# Nanobody mutations against a Beutenbergiaceae nucleotidyltransferase domain-containing protein

Target sequence: MEGDLLRIGRHRATLAEVEETFVYRAPFVHERKVLWEAFSVYRSLIGRYLPSVRYWINGGFATHKAWAPPDDIDVCVIAPPADYEAAGPVLFDLFTDTGPPRVQPMSGLVDAFPMPGGLKEDGAYWYDLWSQVRGADGNRDYSRSKGFLEVMPDEHQ

Starting nanobody, numbered sequentially like the target: QVKLEESGGGLVQAGRSLRLSCAASEHFTSSYYVGWFRQAPGKERESVAVIRWFASYTSYADSVKGRFTISRDNAKKTLYLQMNSLKPEDTAVYYCAARGPRGSEFDSWGQGTQVTVSS

This is the structural model for those sequences.
């Protein structure tokens, strides 16, 4: 962490490390715990269809901003293209539809986008977008860049 | 930033078929919505067909259902519109368009290709 932002780059962390740093050691613990629990349920639902899934995490949740709690947890859902194809349309309710109207999974608590593995354009797009910094007024700060989280498997099964 | 270029338009007799292609400057990300729109003279631009990040999720305007088929080939960075049983009212400029994963409106557009259906 550099101030209340991650340094530029993809920061690898286990689920336990993310929870400790961005729920229990962050401002607004109660609100963040609700988001983390929603994400836990989300991962169980996703796992029914995407058994090799990995996650990138961004947004206000991946910061220590102190001026407002995060509204949701922003995630990219990474899985082999074959798994996405096999799952088919049943996944549509588990991903954000930007609308109009905008609809997000888990009653709006998770903002989720698919990222089939091996598609370089997807990885480059999200890396660039999630390296951008926005101020409290919502405007892009072109003078700074930030990092985001890559969730790594822990050693427990 | 995706650049789009349509091709395959032309003059065609009613009842015949035509296939439009849309070349992209880079692969569409899997979260993109991509589609075909058309604008006839004196009319507003209308959605014809849209495909969401899986080829199995598509939507069509009522006026073209059963006659038109949208598809995509990610390896070739190409979107297709197969137009069968063409009618004079299908005459329009056809546009390829894309909407990014975070956007609510289509913001990347091709220059358009003219389709003219003669009776």

All structures and binding effects described here are predicted, not measured.

## W53V

Q: W53 lies in CDR2 of the starting binder, which has no reliable pose. Does W53V tend to improve or spoil predicted binding?

A: It tends to spoil it. The mutant cannot be placed reliably either, so contacts offer no explanation. The starting design remains the parent, the best design so far.

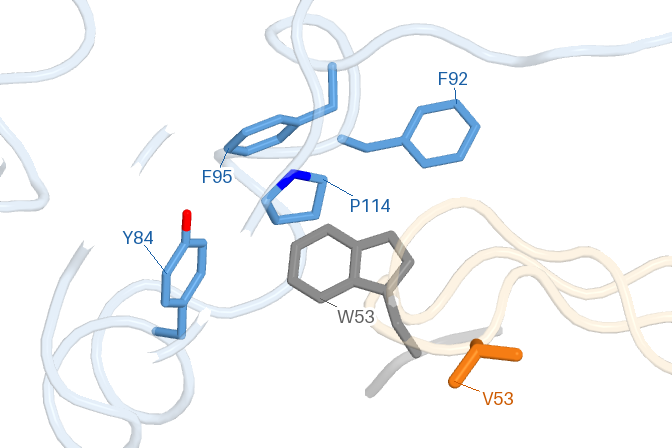
W53V near target Y84, F92, F95 and P114, with the old side chain gray, the new one orange and target residues blue. Only one of the repeated predictions is pictured each time, with dashes for its possible hydrogen bonds; a bond that most other predictions lack is treated as absent in the text.

## R99K/G100E

Q: Neither CDR3 position has dependable contacts yet. Would R99K/G100E make the binder better?

A: Probably, yes, and this mutant becomes the parent. A credible pose appears: K99 hydrogen-bonds to target T98 and the backbone of target G99, while E100 grazes target Y125. Lysine may anchor the loop, but neither mutation is tested alone.

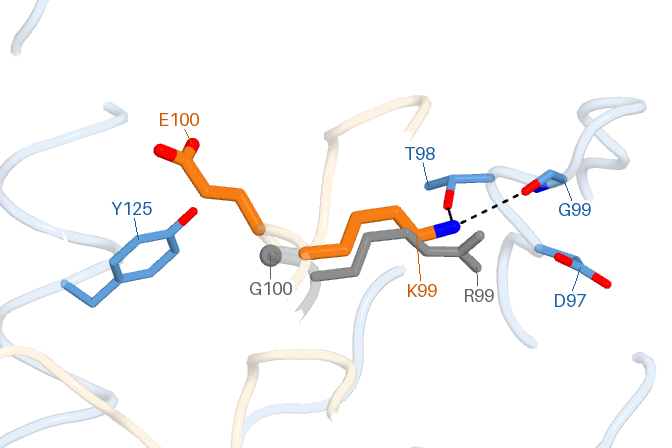
R99K/G100E beside target D97, T98, G99 and Y125.

## T29L/F54L/S56G/R102A

Q: T29 (CDR1) rests against target E121 and D122. In CDR2, F54 meets target Y84 and P114, and S56 brushes target G88 and P89. R102 (CDR3) lies along target F113, W126 and L129. Is T29L/F54L/S56G/R102A predicted to strengthen or weaken binding?

A: It is predicted to strengthen it, and all four mutations carry forward. L29 adds target Y125, L54 adds target M115 and P116, and G56 has no lasting contact. A102 keeps target W126 and hydrogen-bonds through its backbone to target Y125. Binder E100 settles against that tyrosine as binder Y32 leaves it, and binder S31 loses its bond to target W126. Better nonpolar fit may explain the gain, though no single mutation can claim it.

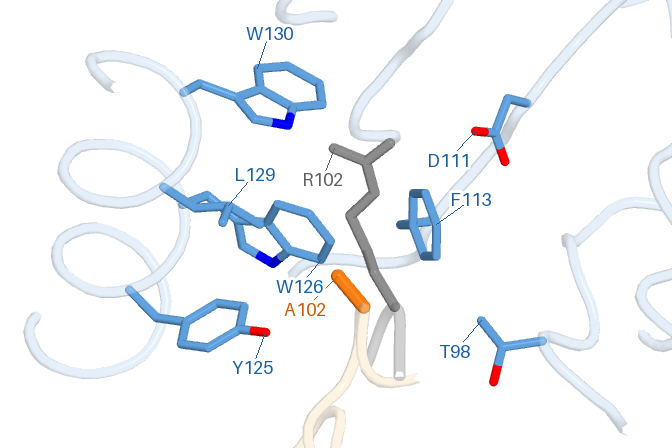
R102A among target F113, Y125, W126 and L129.

## G103D

Q: The backbone of G103 (CDR3) hydrogen-bonds to target T98. Does G103D gain or lose predicted affinity relative to the parent?

A: It loses affinity and is dropped. The bond survives, while binder L54 loses target M115. These contacts do little to explain the decline.

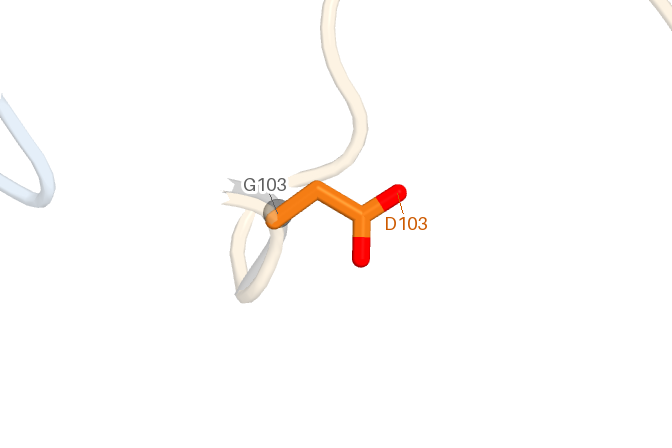
G103D, with no target residue close enough to draw.

## S30D

Q: Consider S30D in CDR1, where serine's backbone bonds to target D122. Does it raise, lower or preserve predicted binding?

A: It preserves it, and the parent stays. D30 keeps the bond, and binder Y33 gains one to the backbone of target T98. Bonding through the main chain probably leaves some freedom in the side chain.

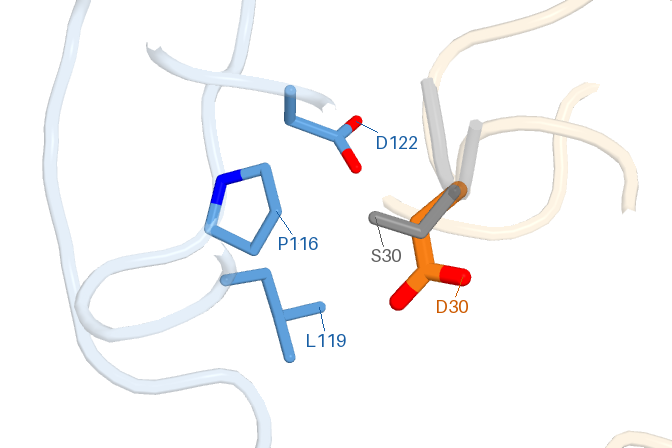
S30D near target P116, L119 and D122.

## L29N/R52I

Q: L29 contacts target E121, D122 and Y125. R52 (CDR2) bonds to the backbone of target T96 and leans on target P114. True or false: L29N/R52I changes predicted binding very little.

A: False; it deteriorates sharply, and no reliable pose remains. Asparagine is less suited to nonpolar packing, and isoleucine's side chain cannot hydrogen-bond. Either could be responsible.

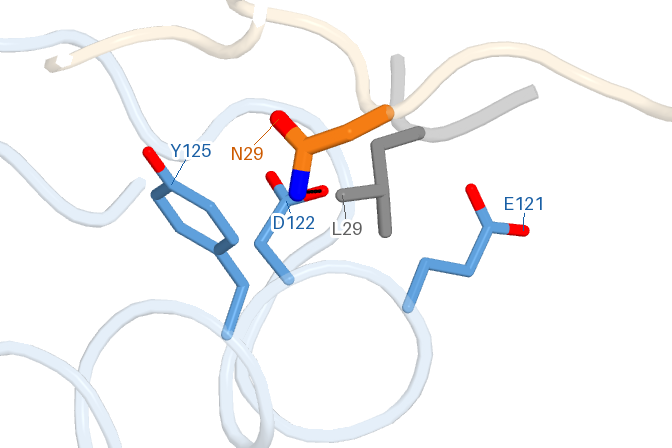
L29N beside target E121, D122 and Y125.

## A102G

Q: A102 sits against target W126 and makes a backbone bond to target Y125. Does A102G tend to improve or spoil modelled binding?

A: It tends to spoil it badly. G102 only skims the target, and binder L29 and S30 lose their hold on target D122. A salt bridge from binder R52 to target D97 and new packing by binder W53 do not compensate. Alanine's methyl group probably both fills space and steadies the loop.

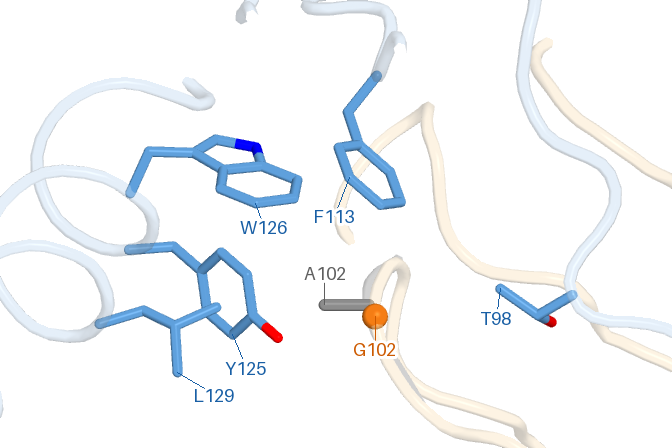
A102G among target T98, F113, Y125 and W126.

## F28Y/L29S/S30A/A102L

Q: In CDR1, F28 has no stable contact, L29 meets target E121, D122 and Y125, and S30 bonds to target D122. A102 holds target Y125 and W126. Would F28Y/L29S/S30A/A102L make the binder better?

A: Probably not; it looks far worse. Y28 stays unengaged, S29 bonds to target D122 but loses E121, and A30 adds target P116. L102 reaches target F113 and L129 but loses the backbone bond, while binder L54 sheds most of its packing. Extra bulk at 102 may shift the binder, though the other mutations could contribute.

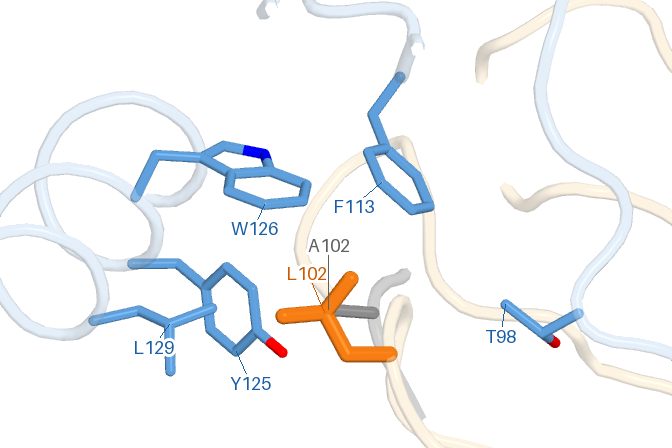
A102L among target F113, Y125, W126 and L129.

## R52S

Q: R52 touches target P114 and bonds to the backbone of target T96. Is R52S predicted to strengthen or weaken binding?

A: It is predicted to weaken it. S52 merely brushes target F92. Binder Y33 loses a bond to target T96 and binder L54 loses target M115 and P116, although binder W53 gains packing. Serine is probably too short to replace arginine's bond.

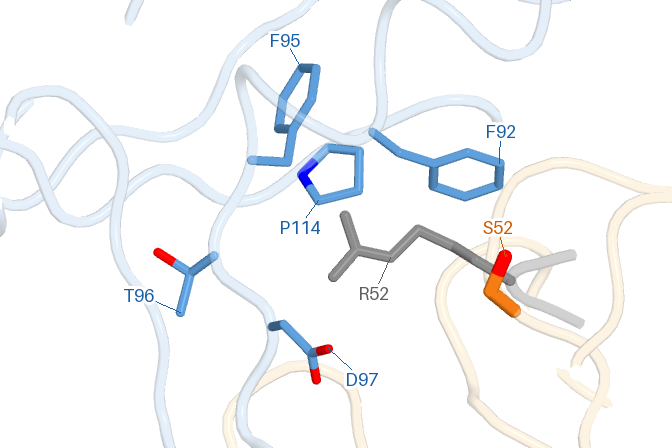
R52S near target F92, T96, D97 and P114.

## S30I/E100N/P101A/A102Y

Q: S30 bonds to target D122. In CDR3, E100, P101 and A102 meet target Y125, and the latter two also meet target W126. Does S30I/E100N/P101A/A102Y gain or lose predicted affinity?

A: It loses a great deal, along with any dependable pose. Removing proline may loosen the loop and tyrosine may crowd it, but the causes cannot be separated.

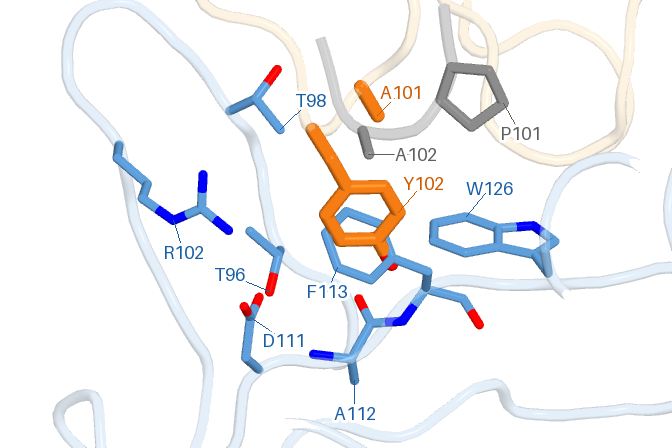
A102Y and P101A, overlaid on the parent's pose, near target T98, F113 and W126.

## H27R/L54R/Y57W/G103P

Q: Consider H27R/L54R/Y57W/G103P. H27 (CDR1) has no steady partner, L54 covers target Y84 and P114–P116, Y57 (CDR2) meets target F92, and G103 bonds to target T98. Does it raise, lower or preserve predicted binding?

A: It lowers it greatly, leaving no trustworthy pose. Arginine at 54 brings charge to a nonpolar patch, and proline at 103 lacks a backbone NH. Both are plausible causes, but neither is isolated.

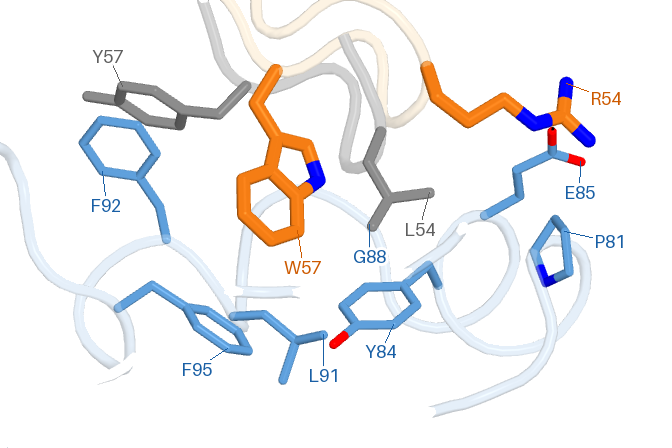
L54R and Y57W near target Y84, E85, F92 and F95.

## R52L

Q: R52 combines a bond to target T96 with packing against target P114. True or false: R52L changes predicted binding very little.

A: False; it deteriorates severely. L52 contacts target F92 and P114 but makes no hydrogen bond, and binder L54 loses target Y84, P114 and M115. Together with R52S, this suggests that the position needs both reach and a polar tip.

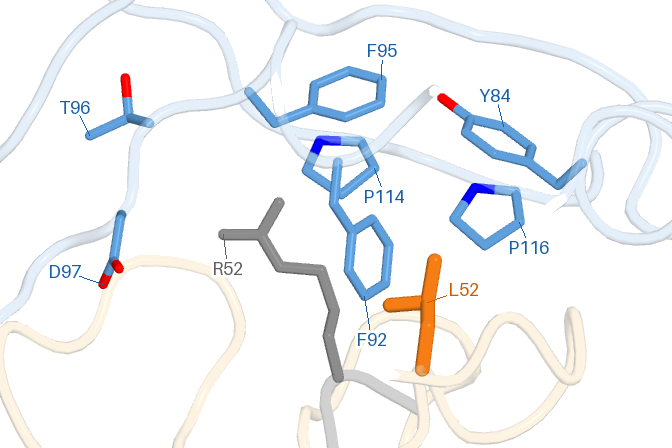
R52L near target F92, F95, T96 and P114.

## A55I

Q: A55 (CDR2) just grazes target G88. Does A55I tend to improve or spoil predicted binding?

A: It tends to improve it greatly, and the mutant becomes the parent. I55 nestles among target Y84, F92, F95 and P114. Binder Y57 adds target P89, and binder Y33 bonds to the backbone of target T98. Isoleucine probably fills an aromatic-lined hollow that alanine leaves empty.

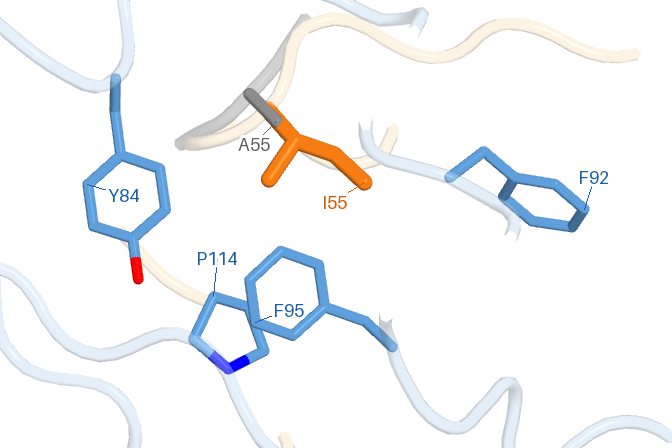
A55I among target Y84, F92, F95 and P114.

## L29I/Y32L/Y33N/E100P

Q: L29 meets target E121, D122 and Y125, and E100 also meets that tyrosine. In CDR1, Y32 is unengaged and Y33 bonds to target T98. Would L29I/Y32L/Y33N/E100P make the binder better?

A: Probably not; it looks worse. I29 and N33 disengage, and P100 scarcely reaches target Y125. Binder L32 and F28 now contact that ring, but binder S31 loses its bond to target P114. CDR1 seems to rearrange unfavorably, with no single mutation clearly responsible.

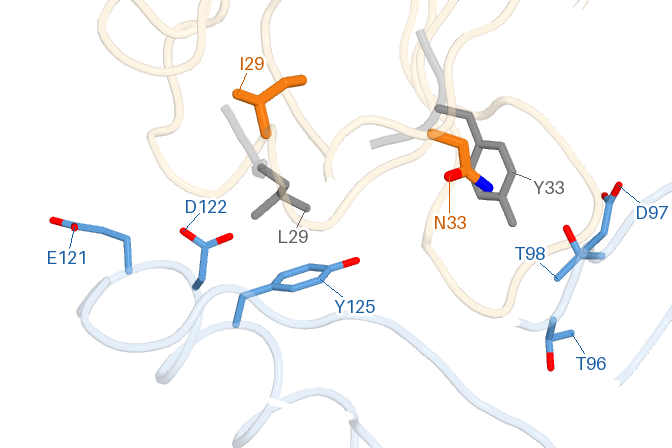
L29I and Y33N near target T98, E121, D122 and Y125.

## S31R

Q: S31 (CDR1) hydrogen-bonds to the backbone of target P114 and, through both side chain and backbone, to target D122. Is S31R predicted to strengthen or weaken binding?

A: It is predicted to weaken it greatly. R31 trades those bonds for packing against target Y125, and binder L29 and S30 lose target D122. Despite the acidic residues nearby, arginine is probably too large for a site that suits a small hydroxyl.

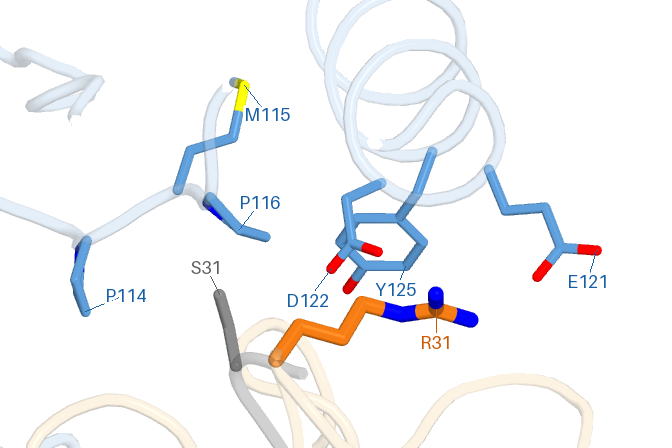
S31R near target P114, E121, D122 and Y125.

## Y32L/G103D

Q: Y32 has no lasting contact, and G103 makes a backbone bond to target T98. Does Y32L/G103D gain or lose predicted affinity?

A: Neither; affinity is conserved, and the parent stays. L32 is also unengaged, and D103 keeps the bond. G103D alone hurt an earlier parent, so Y32L or the intervening A55I may offset it.

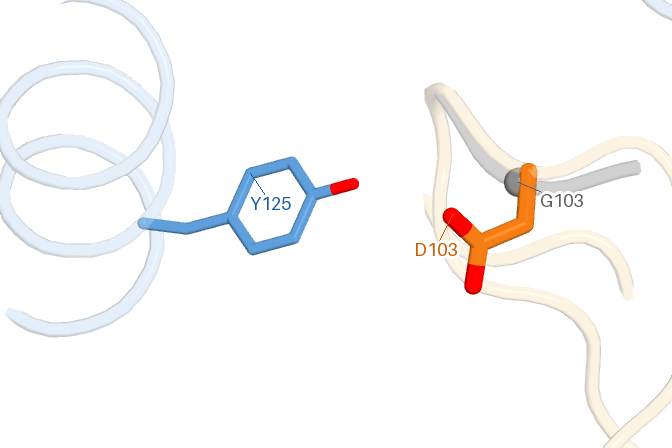
G103D with target Y125.

## Y33F/K99R

Q: Consider Y33F/K99R. Y33 bonds to the backbone of target T98, and K99 to target T98 and G99. Does it raise, lower or preserve predicted binding?

A: It lowers it. F33, lacking the hydroxyl, only brushes target T96 and D97. R99 keeps the bond to target G99 but exchanges T98 for a salt bridge to target D97. Losing bonds to target T98 may be the cost, through either mutation.

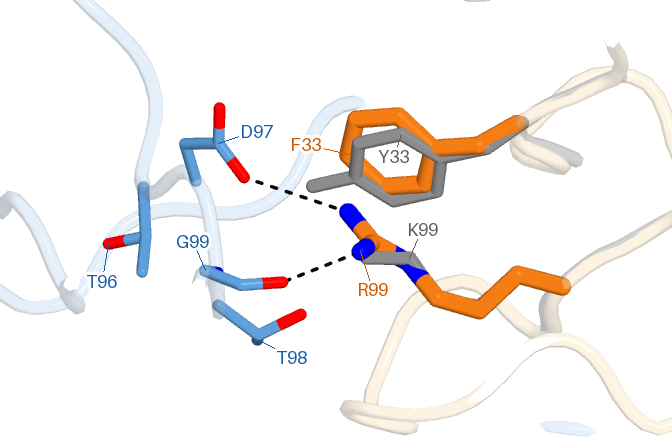
K99R and Y33F beside target T96, D97, T98 and G99.

## S30M/Y32L

Q: S30 makes a backbone bond to target D122, while Y32 has no regular partner. True or false: S30M/Y32L changes predicted binding very little.

A: True, so the parent stays. M30 keeps the bond and adds target P81, P116 and L119, while L32 remains unengaged. Extra contacts need not bring a gain.

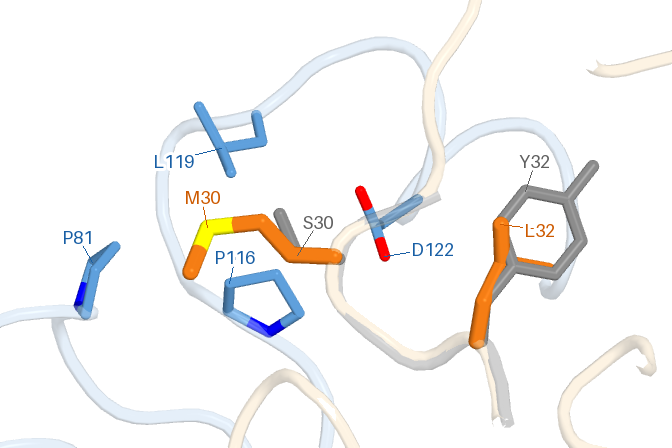
S30M/Y32L with target P81, P116, L119 and D122.

## What this target wants

The best design carries T29L/F54L/S56G/A55I/R99K/G100E/R102A and is predicted to bind far better than the start, with a confidently modelled interface.

Final sequence: QVKLEESGGGLVQAGRSLRLSCAASEHFLSSYYVGWFRQAPGKERESVAVIRWLIGYTSYADSVKGRFTISRDNAKKTLYLQMNSLKPEDTAVYYCAAKEPAGSEFDSWGQGTQVTVSS

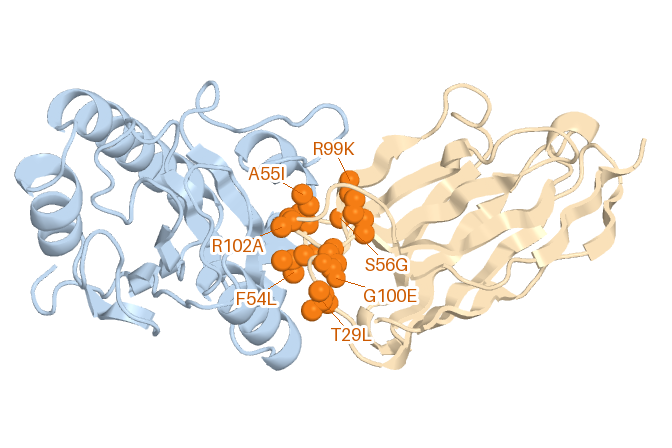
The final complex, with the target pale blue, the binder pale orange and side chains that differ from the start as orange spheres.

In CDR2, the predictions favor nonpolar side chains against the target's Y84, F92, F95 and P114–P116 patch. Binder I55 is the clearest single gain, flanked by L54 and Y57. Binder R52 supplies a long hydrogen-bond donor for the backbone of target T96.

In CDR1, they favor small, polar S31 for target P114 and D122. They also lean toward L29 against target E121, D122 and Y125, and Y33 bonding to target T98, though these positions change only alongside others. Binder positions 30 and 32 appear more tolerant.

In CDR3, they favor K99 and G103 bonding to the target's T98–G99 loop, with E100, P101 and compact A102 against target Y125 and W126.

The predictions argue against serine or leucine at binder position 52, arginine at 31 and glycine at 102. On weaker evidence from combined mutations, they also disfavor bulk at 102, charge at 54 and proline at 103.